Scientist: The target is a transcriptional regulator, or possibly one domain of it: MIPTIRIIPRDVVAEKLAIAPAVLIRYEDRGLVHAVREGDVEGYSPTEVRRIWTILSFQRDLGINLAGVETILKLRDQMAQVHRRLDSFTRELRDLIERDSGSDFDSGSDVETDA
The starting nanobody, numbered sequentially along its chain, is: QVQLVESGGGLVQAGDSLRLSCAASGRTFSNSIMGWFRQALGKEREFVAVIGGRGGSTYYTDSVKGRFTISRDNAKNTVYLQMNSLKPEDTAVYYCARIALDFDDALTDSDLFNYWGQGTQVTVSS

Here is the predicted structure of the unmutated complex.
Amino acid sequence: MIPTIRIIPRDVVAEKLAIAPAVLIRYEDRGLVHAVREGDVEGYSPTEVRRIWTILSFQRDLGINLAGVETILKLRDQMAQVHRRLDSFTRELRDLIERDSGSDFDSGSDVETDA
Amino acid sequence: QVQLVESGGGLVQAGDSLRLSCAASGRTFSNSIMGWFRQALGKEREFVAVIGGRGGSTYYTDSVKGRFTISRDNAKNTVYLQMNSLKPEDTAVYYCARIALDFDDALTDSDLFNYWGQGTQVTVSS
């Protein structure tokens, strides 16, 4: 059995969200979402559809223009990078402590952050 | 101000090809999303195709997919519509349109496209 990736066509996404298809092209042009092609169908993965819904919610529900939405998404990415760097630093510090002590002992509970 | 001038229309036979051009003058053609619309006699204006400002993303109405290709040349401030395998039902006045830069939050076609050309006639005889 060959696995298939589910793609929701642009037409379907535009219809379901009650937006002109050109709105989706604007989001793609700004780099906010990425279309995928499978065979003759061009559309979005479910993850990308959720991103489209998020962008639209900012515009419709919070009254944030597209430039503001772009800034918010960039800030979220930067925050995720900060969290990943902190998590990496914590692991490096733990490794250093374990190496310096020369023991089989794990030096403590894991410190985890979501990225 | 932005002006859009369509050209390349004419009378052709079914199965022929035709290339429409839309020359833009004025500020800020670069990064503007451009589209083509058409209006047949006695019908509402309908969407045909749209192209992103950098030219990477395109979208076509179902009736022209595989036959029409939208493209752009930003150095010439020009958008093209290559129309292949033309059919009598493609007969219409073709309009070039530009997305409104001042209305980032517009979500419908009527709010999104606020600069329109005067149109060029395409007639496809059987």

Colleague: All the structures and binding changes here are computational predictions, not experimental observations.

Scientist: What does Leu107Phe do in the nanobody's CDR3?

Colleague: Predicted binding is improved. Leucine lies against target Val23, Leu56 and Arg60, with a backbone hydrogen bond to Ala20. Phenylalanine keeps all that and also reaches Ile19 and Gln59, so its ring probably fills this largely nonpolar patch better. This mutant becomes the parent sequence.

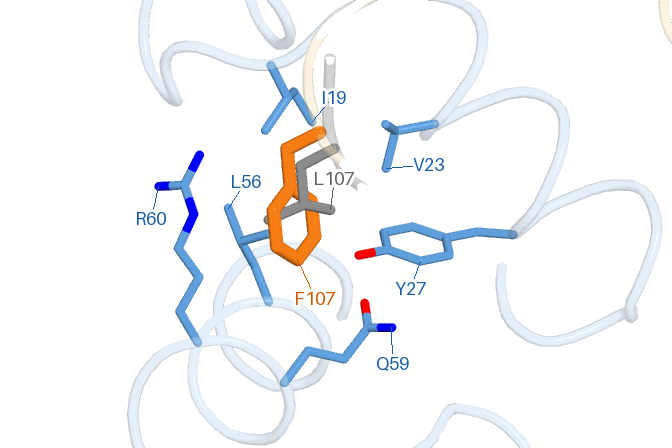
Leu107Phe near target Ile19, Val23, Leu56, Gln59 and Arg60, with the old side chain gray, the new one orange and target residues blue. These views use one predicted model apiece and draw its polar contacts as dashes; only those that persist from model to model count as bonds in the text.

Scientist: And Asp104Gln+Ala106Phe, in the same loop?

Colleague: That is expected to be a much weaker binder. In the parent, Asp104 touches target Asn65 and hydrogen-bonds through its backbone to Gln59, while Ala106 only grazes Val23. The mutant cannot be placed reliably. Both side chains grow and might crowd the loop, but either could be responsible.

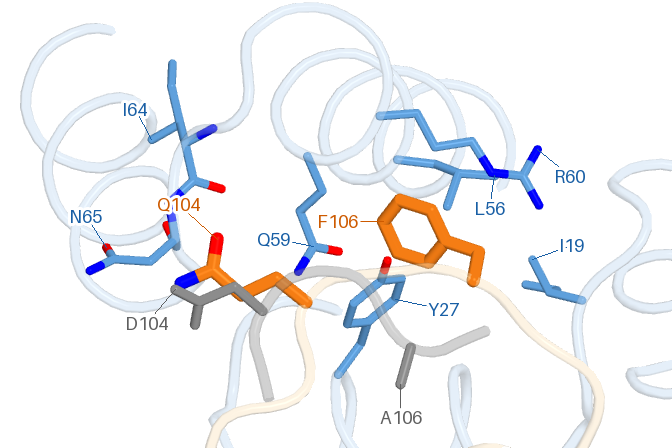
Asp104Gln+Ala106Phe overlaid on the parent's pose, near target Tyr27, Gln59, Arg60 and Asn65.

Scientist: What about Gly55Asp in CDR2?

Colleague: It is predicted to be strongly deleterious, and the binding position becomes uncertain. Gly55 has no consistent target contact, so lost contacts don't explain it. Perhaps the loop needs glycine's flexibility, or the new acid is repelled by target Glu28 and Asp29.

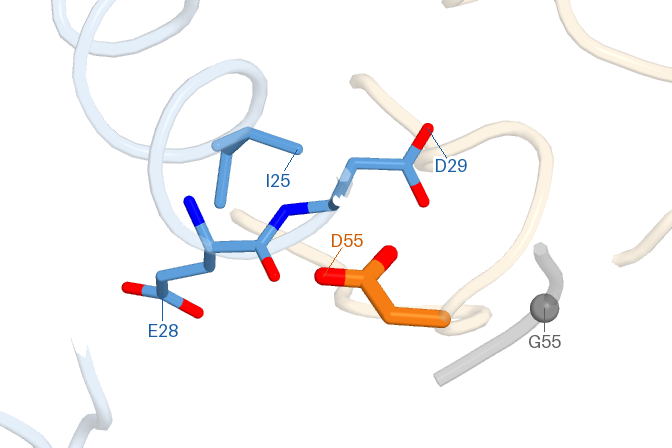
Gly55Asp superimposed on the parent's pose, with target Ile25, Glu28 and Asp29.

Scientist: Next door, Arg54Asn?

Colleague: Predicted binding is essentially unchanged. Both residues merely brush target Asp29, which suggests the positive charge contributes little from here. The parent keeps Arg54.

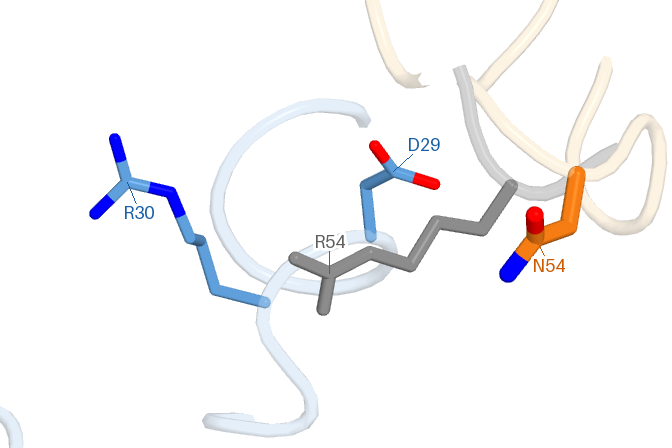
Arg54Asn beside target Asp29 and Arg30.

Scientist: How does Thr58Ser fare, further along CDR2?

Colleague: It is predicted to be neutral. The hydrogen bond to target Arg10 comes from the backbone, so serine makes it too, and threonine's methyl group seems dispensable. Thr58 stays.

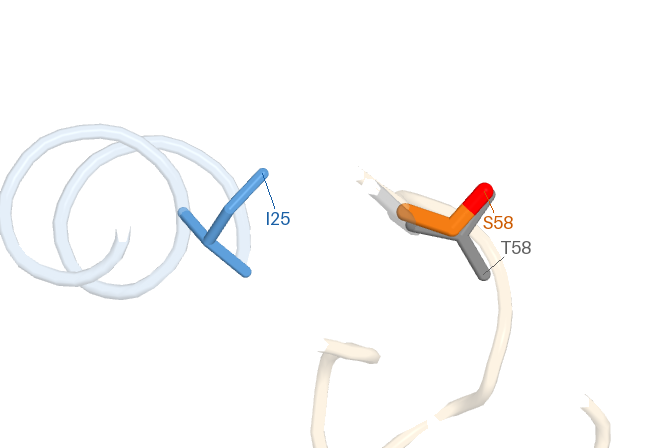
Thr58Ser with target Ile25.

Scientist: Back in CDR3, Phe107Leu+Asp109Tyr?

Colleague: Predicted binding is reduced. Asp109 hardly meets target Ala20, whereas tyrosine rests on Ala20, Pro21 and Ala22. Leucine at 107, however, gives up target Gln59, and the nanobody's Asp104 trades its contact with Asn65 for a salt bridge to Arg30. Whatever the tyrosine contributes, it doesn't offset returning to leucine.

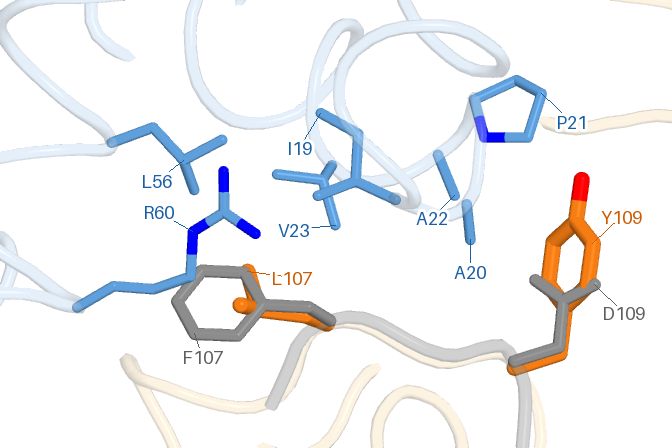
Phe107Leu+Asp109Tyr among target Ile19, Ala20, Pro21, Ala22, Val23, Leu56 and Arg60.

Scientist: What happens with Val50Met in CDR2?

Colleague: The mutant is expected to be a weaker binder. Valine sits against target Ile25, and with methionine no dependable arrangement emerges. Both are hydrophobic, so the extra length may be the difficulty.

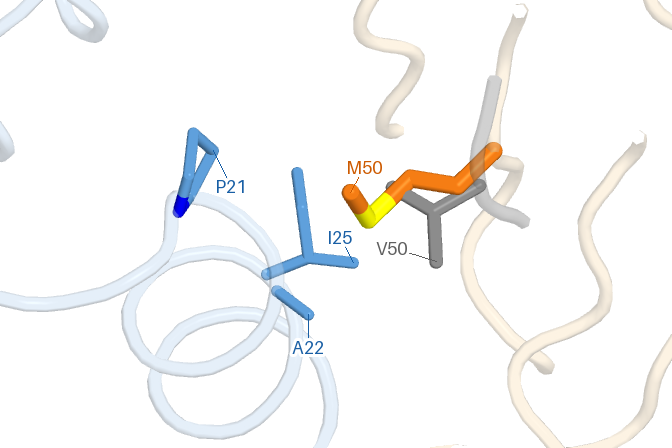
Val50Met near target Pro21, Ala22 and Ile25.

Scientist: And Tyr59Asp, at the other end of CDR2?

Colleague: Predicted binding is greatly reduced. The tyrosine spreads across target Arg10, Asp11, Pro21 and Ile25, whereas the mutant's placement is unresolved. Aspartate presumably covers too little of that surface, and it would bring a like charge toward Asp11.

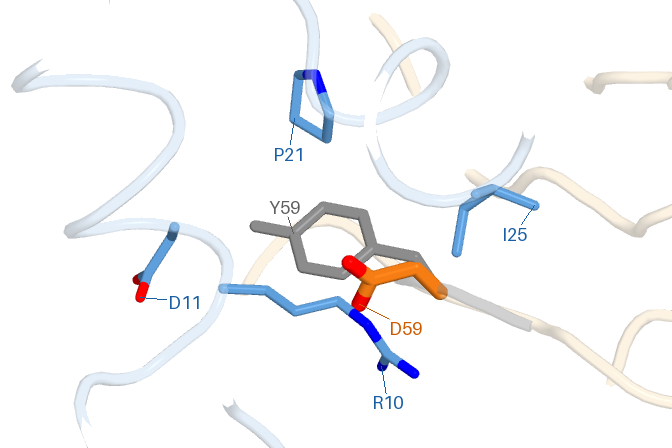
Tyr59Asp laid onto the parent's pose, with target Arg10, Asp11, Pro21 and Ile25.

Scientist: What about Gly52Ser+Gly53Arg in that loop?

Colleague: The pair is predicted to be beneficial. Gly52 only skims target Ile25 and Asp29, while serine settles against Asp29. Arg53 retains the glycine's backbone hydrogen bond to Asp29 and adds packing and a salt bridge with it. Pairing with that acid plausibly helps, though the two changes aren't separated. Both enter the parent sequence.

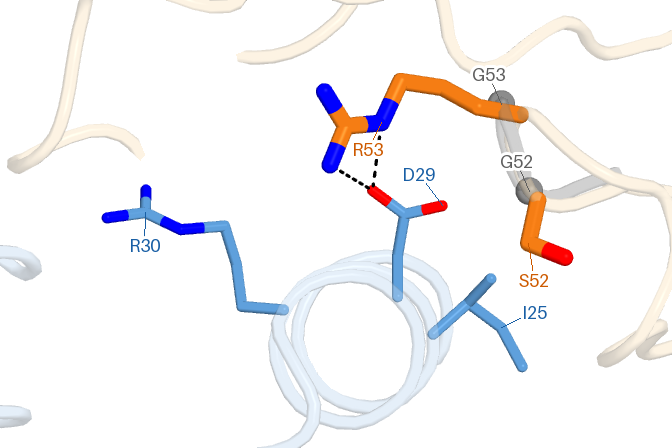
Gly52Ser+Gly53Arg beside target Ile25, Asp29 and Arg30.

Scientist: Then Arg53Lys+Phe103Tyr, spanning CDR2 and CDR3?

Colleague: This one is expected to be a far weaker binder. Lysine keeps the salt bridge to target Asp29 but not the backbone hydrogen bond. Tyr103 packs against target Arg26 in place of Phe103's backbone hydrogen bond. The nanobody's Ile33 also leaves Asp29, and its Asp104 loses the bond to Gln59. Keeping the charge doesn't rescue this pair, but neither change can be singled out.

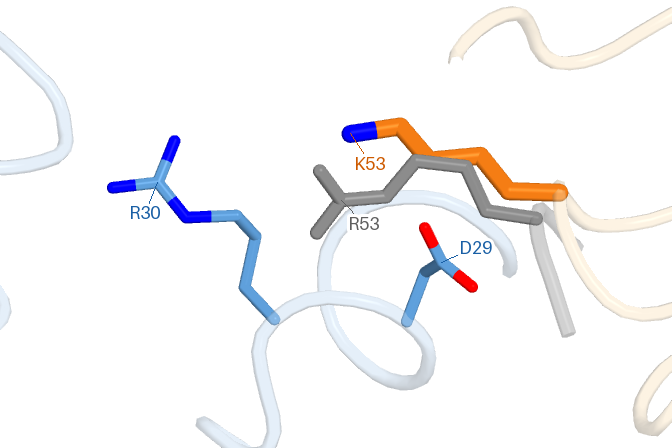
The Arg53Lys change with target Asp29 and Arg30.

Scientist: How about Asp104Asn+Leu112Ile in CDR3?

Colleague: Predicted binding is sharply reduced. In this parent, Asp104 touches target Asn65 and Leu66 and hydrogen-bonds to Gln59 and to Leu66's backbone. Asparagine retains only the Asn65 contact. Leu112 rests on target Ala22 and Val23, which isoleucine scarcely reaches. Both swaps look conservative, yet each loses contacts and may share the cost.

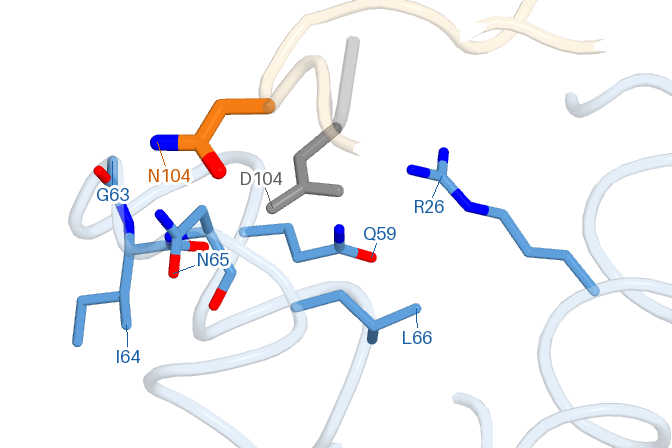
The Asp104Asn change near target Gln59, Asn65 and Leu66.

Scientist: And Tyr59Phe+Phe107Gly?

Colleague: Together they are predicted to be highly deleterious. Phe59 contacts the same target residues as tyrosine. Gly107 abandons the patch around target Val23 and Leu56 and loses the Ala20 hydrogen bond, while the nanobody's Leu112 slips off Ala22. That points toward the glycine, although a cost from losing tyrosine's hydroxyl can't be excluded.

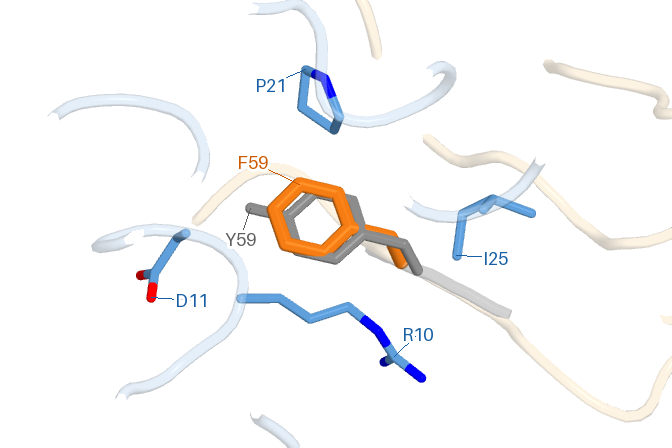
The Tyr59Phe change with target Arg10, Asp11, Pro21 and Ile25.

Scientist: What does Val50Tyr give?

Colleague: It is expected to be a much weaker binder, with no trustworthy model of the complex. Valine now touches target Ala22 as well as Ile25. Taken with methionine, this suggests a tight space that suits a compact side chain.

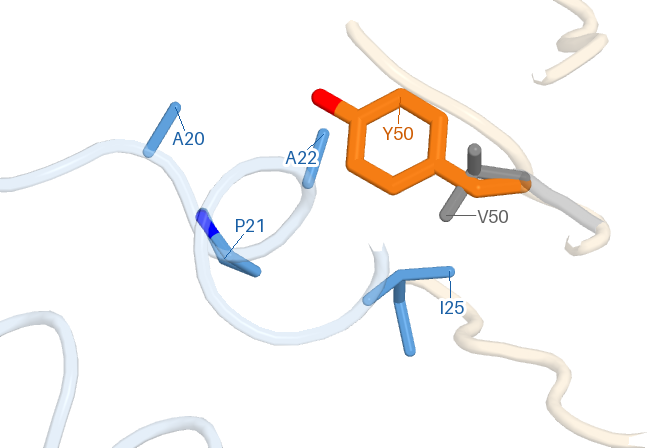
Val50Tyr overlaid on the parent's pose, near target Pro21, Ala22 and Ile25.

Scientist: What about Arg53Glu+Phe107Lys?

Colleague: Predicted binding is severely reduced, and the mutant finds no clear position. Glutamate would replace the salt bridge to target Asp29 with repulsion. Lysine would put a charge on the nonpolar patch, next to target Arg60. Either could be enough.

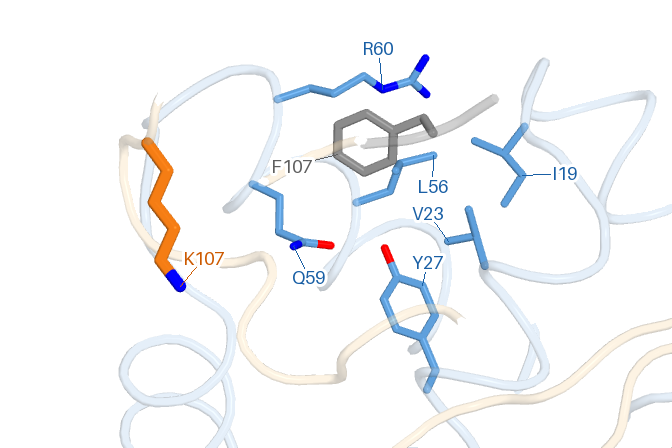
The Phe107Lys change on the parent's pose, near target Ile19, Val23, Leu56 and Arg60.

Scientist: And Tyr59Trp?

Colleague: That change is predicted to be deleterious. Tryptophan keeps tyrosine's partners and adds target Ala14 and Leu24, while the nanobody's Phe47 gains Pro21 and its Ile33 loses Asp29. The bigger ring may shift the nanobody, but the contacts don't clearly explain the decline.

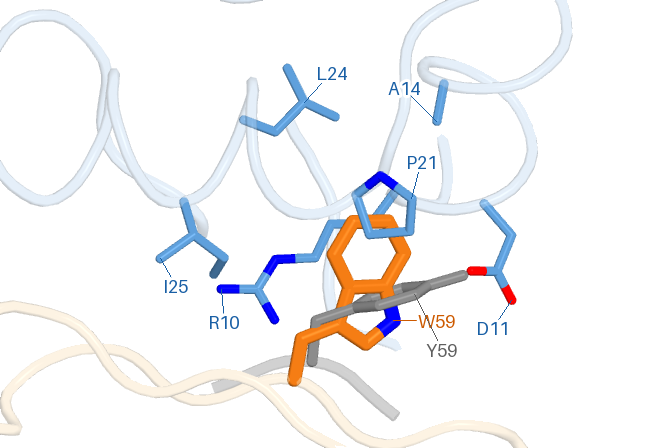
Tyr59Trp among target Arg10, Asp11, Ala14, Pro21, Leu24 and Ile25.

Scientist: How does Phe103Asp fare in CDR3?

Colleague: The mutant is expected to be a stronger binder, and it becomes the parent sequence. Both residues make the same backbone hydrogen bond to target Arg26, so the contacts offer no explanation. An acid might suit that arginine's surroundings, or solvent exposure, better than a ring does, but no salt bridge appears.

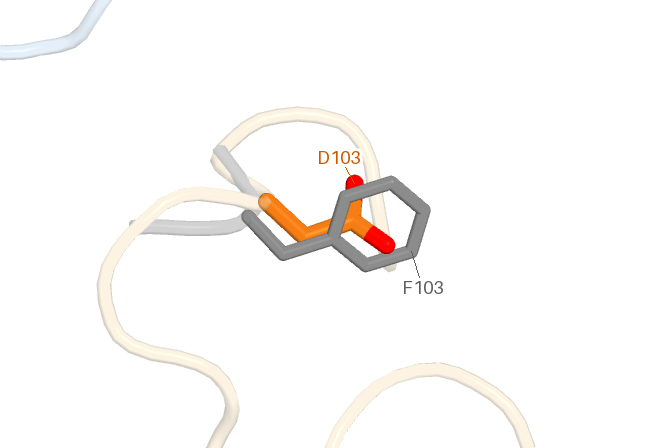
Phe103Asp, with no target residue near enough to draw.

Scientist: What about Ile33Met+Tyr59Asp, in CDR1 and CDR2?

Colleague: Predicted binding is greatly reduced, and the geometry is left in doubt. In the parent, Ile33 lies against target Arg26 and Asp29, and Tyr59 against Arg10, Pro21 and Ile25. Tyr59Asp alone has a similar effect in an earlier parent, so this says little about methionine.

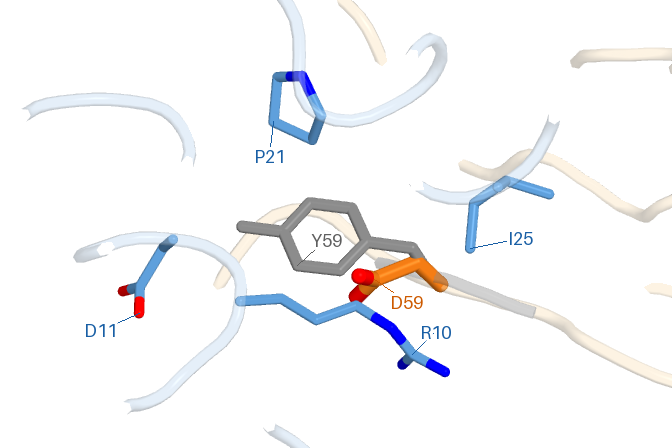
The Tyr59Asp change superimposed on the parent's pose, with target Arg10, Asp11, Pro21 and Ile25.

Scientist: And Phe107Pro?

Colleague: It is expected to be a weaker binder. Proline has no lasting target contact, lacking both the aromatic ring and a backbone NH for hydrogen bonding. The nanobody's Asp104 also loses its bonds to target Gln59 and Leu66. Its Thr108 moves onto Leu56 and Gln59, and its framework Lys65 forms a salt bridge with Asp11, apparently without compensating.

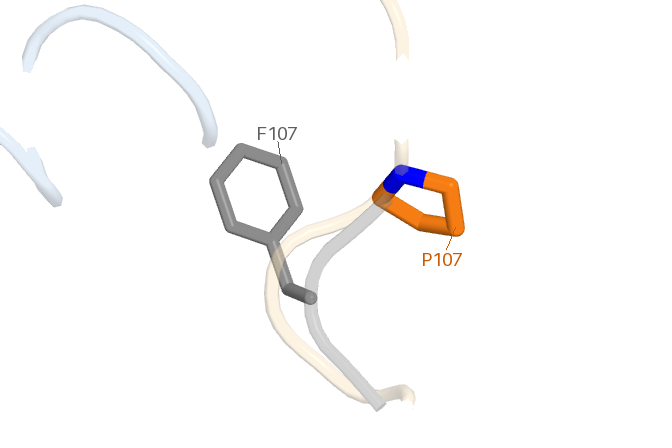
Phe107Pro with the parent laid onto the mutant's pose and no target residue close enough to draw.

Scientist: Which design comes out best overall?

Colleague: The one carrying Gly52Ser+Gly53Arg+Phe103Asp+Leu107Phe. It is expected to be a much stronger binder than the starting nanobody, with a confidently modelled interface. Its sequence is: QVQLVESGGGLVQAGDSLRLSCAASGRTFSNSIMGWFRQALGKEREFVAVISRRGGSTYYTDSVKGRFTISRDNAKNTVYLQMNSLKPEDTAVYYCARIALDDDDAFTDSDLFNYWGQGTQVTVSS

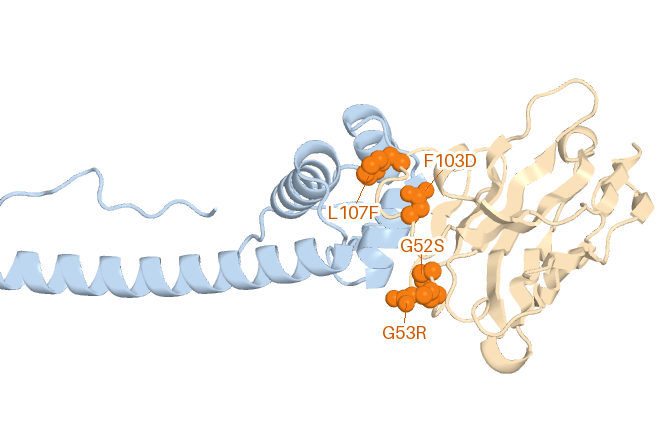
The final complex, with the target pale blue, the nanobody pale orange and side chains that differ from the start as orange spheres.

Scientist: So what does this target want from a binder?

Colleague: The predictions favor two aromatic anchors: Phe107 on the target patch around Ile19, Val23 and Leu56, and Tyr59 across target Arg10, Pro21 and Ile25. They favor a compact Val50 against target Ala22 and Ile25, and Ser52 with a positive Arg53 at target Asp29. In CDR3 they prefer aspartate to phenylalanine at 103, and support keeping Asp104 by target Asn65 and Leu66 and Leu112 on Ala22 and Val23, though those two are only changed in pairs.

Nanobody positions 54 and 58 tolerate asparagine and serine, respectively. The predictions argue against extra bulk at 50, an acid at 55 or 59, tryptophan at 59, and giving up the ring at 107.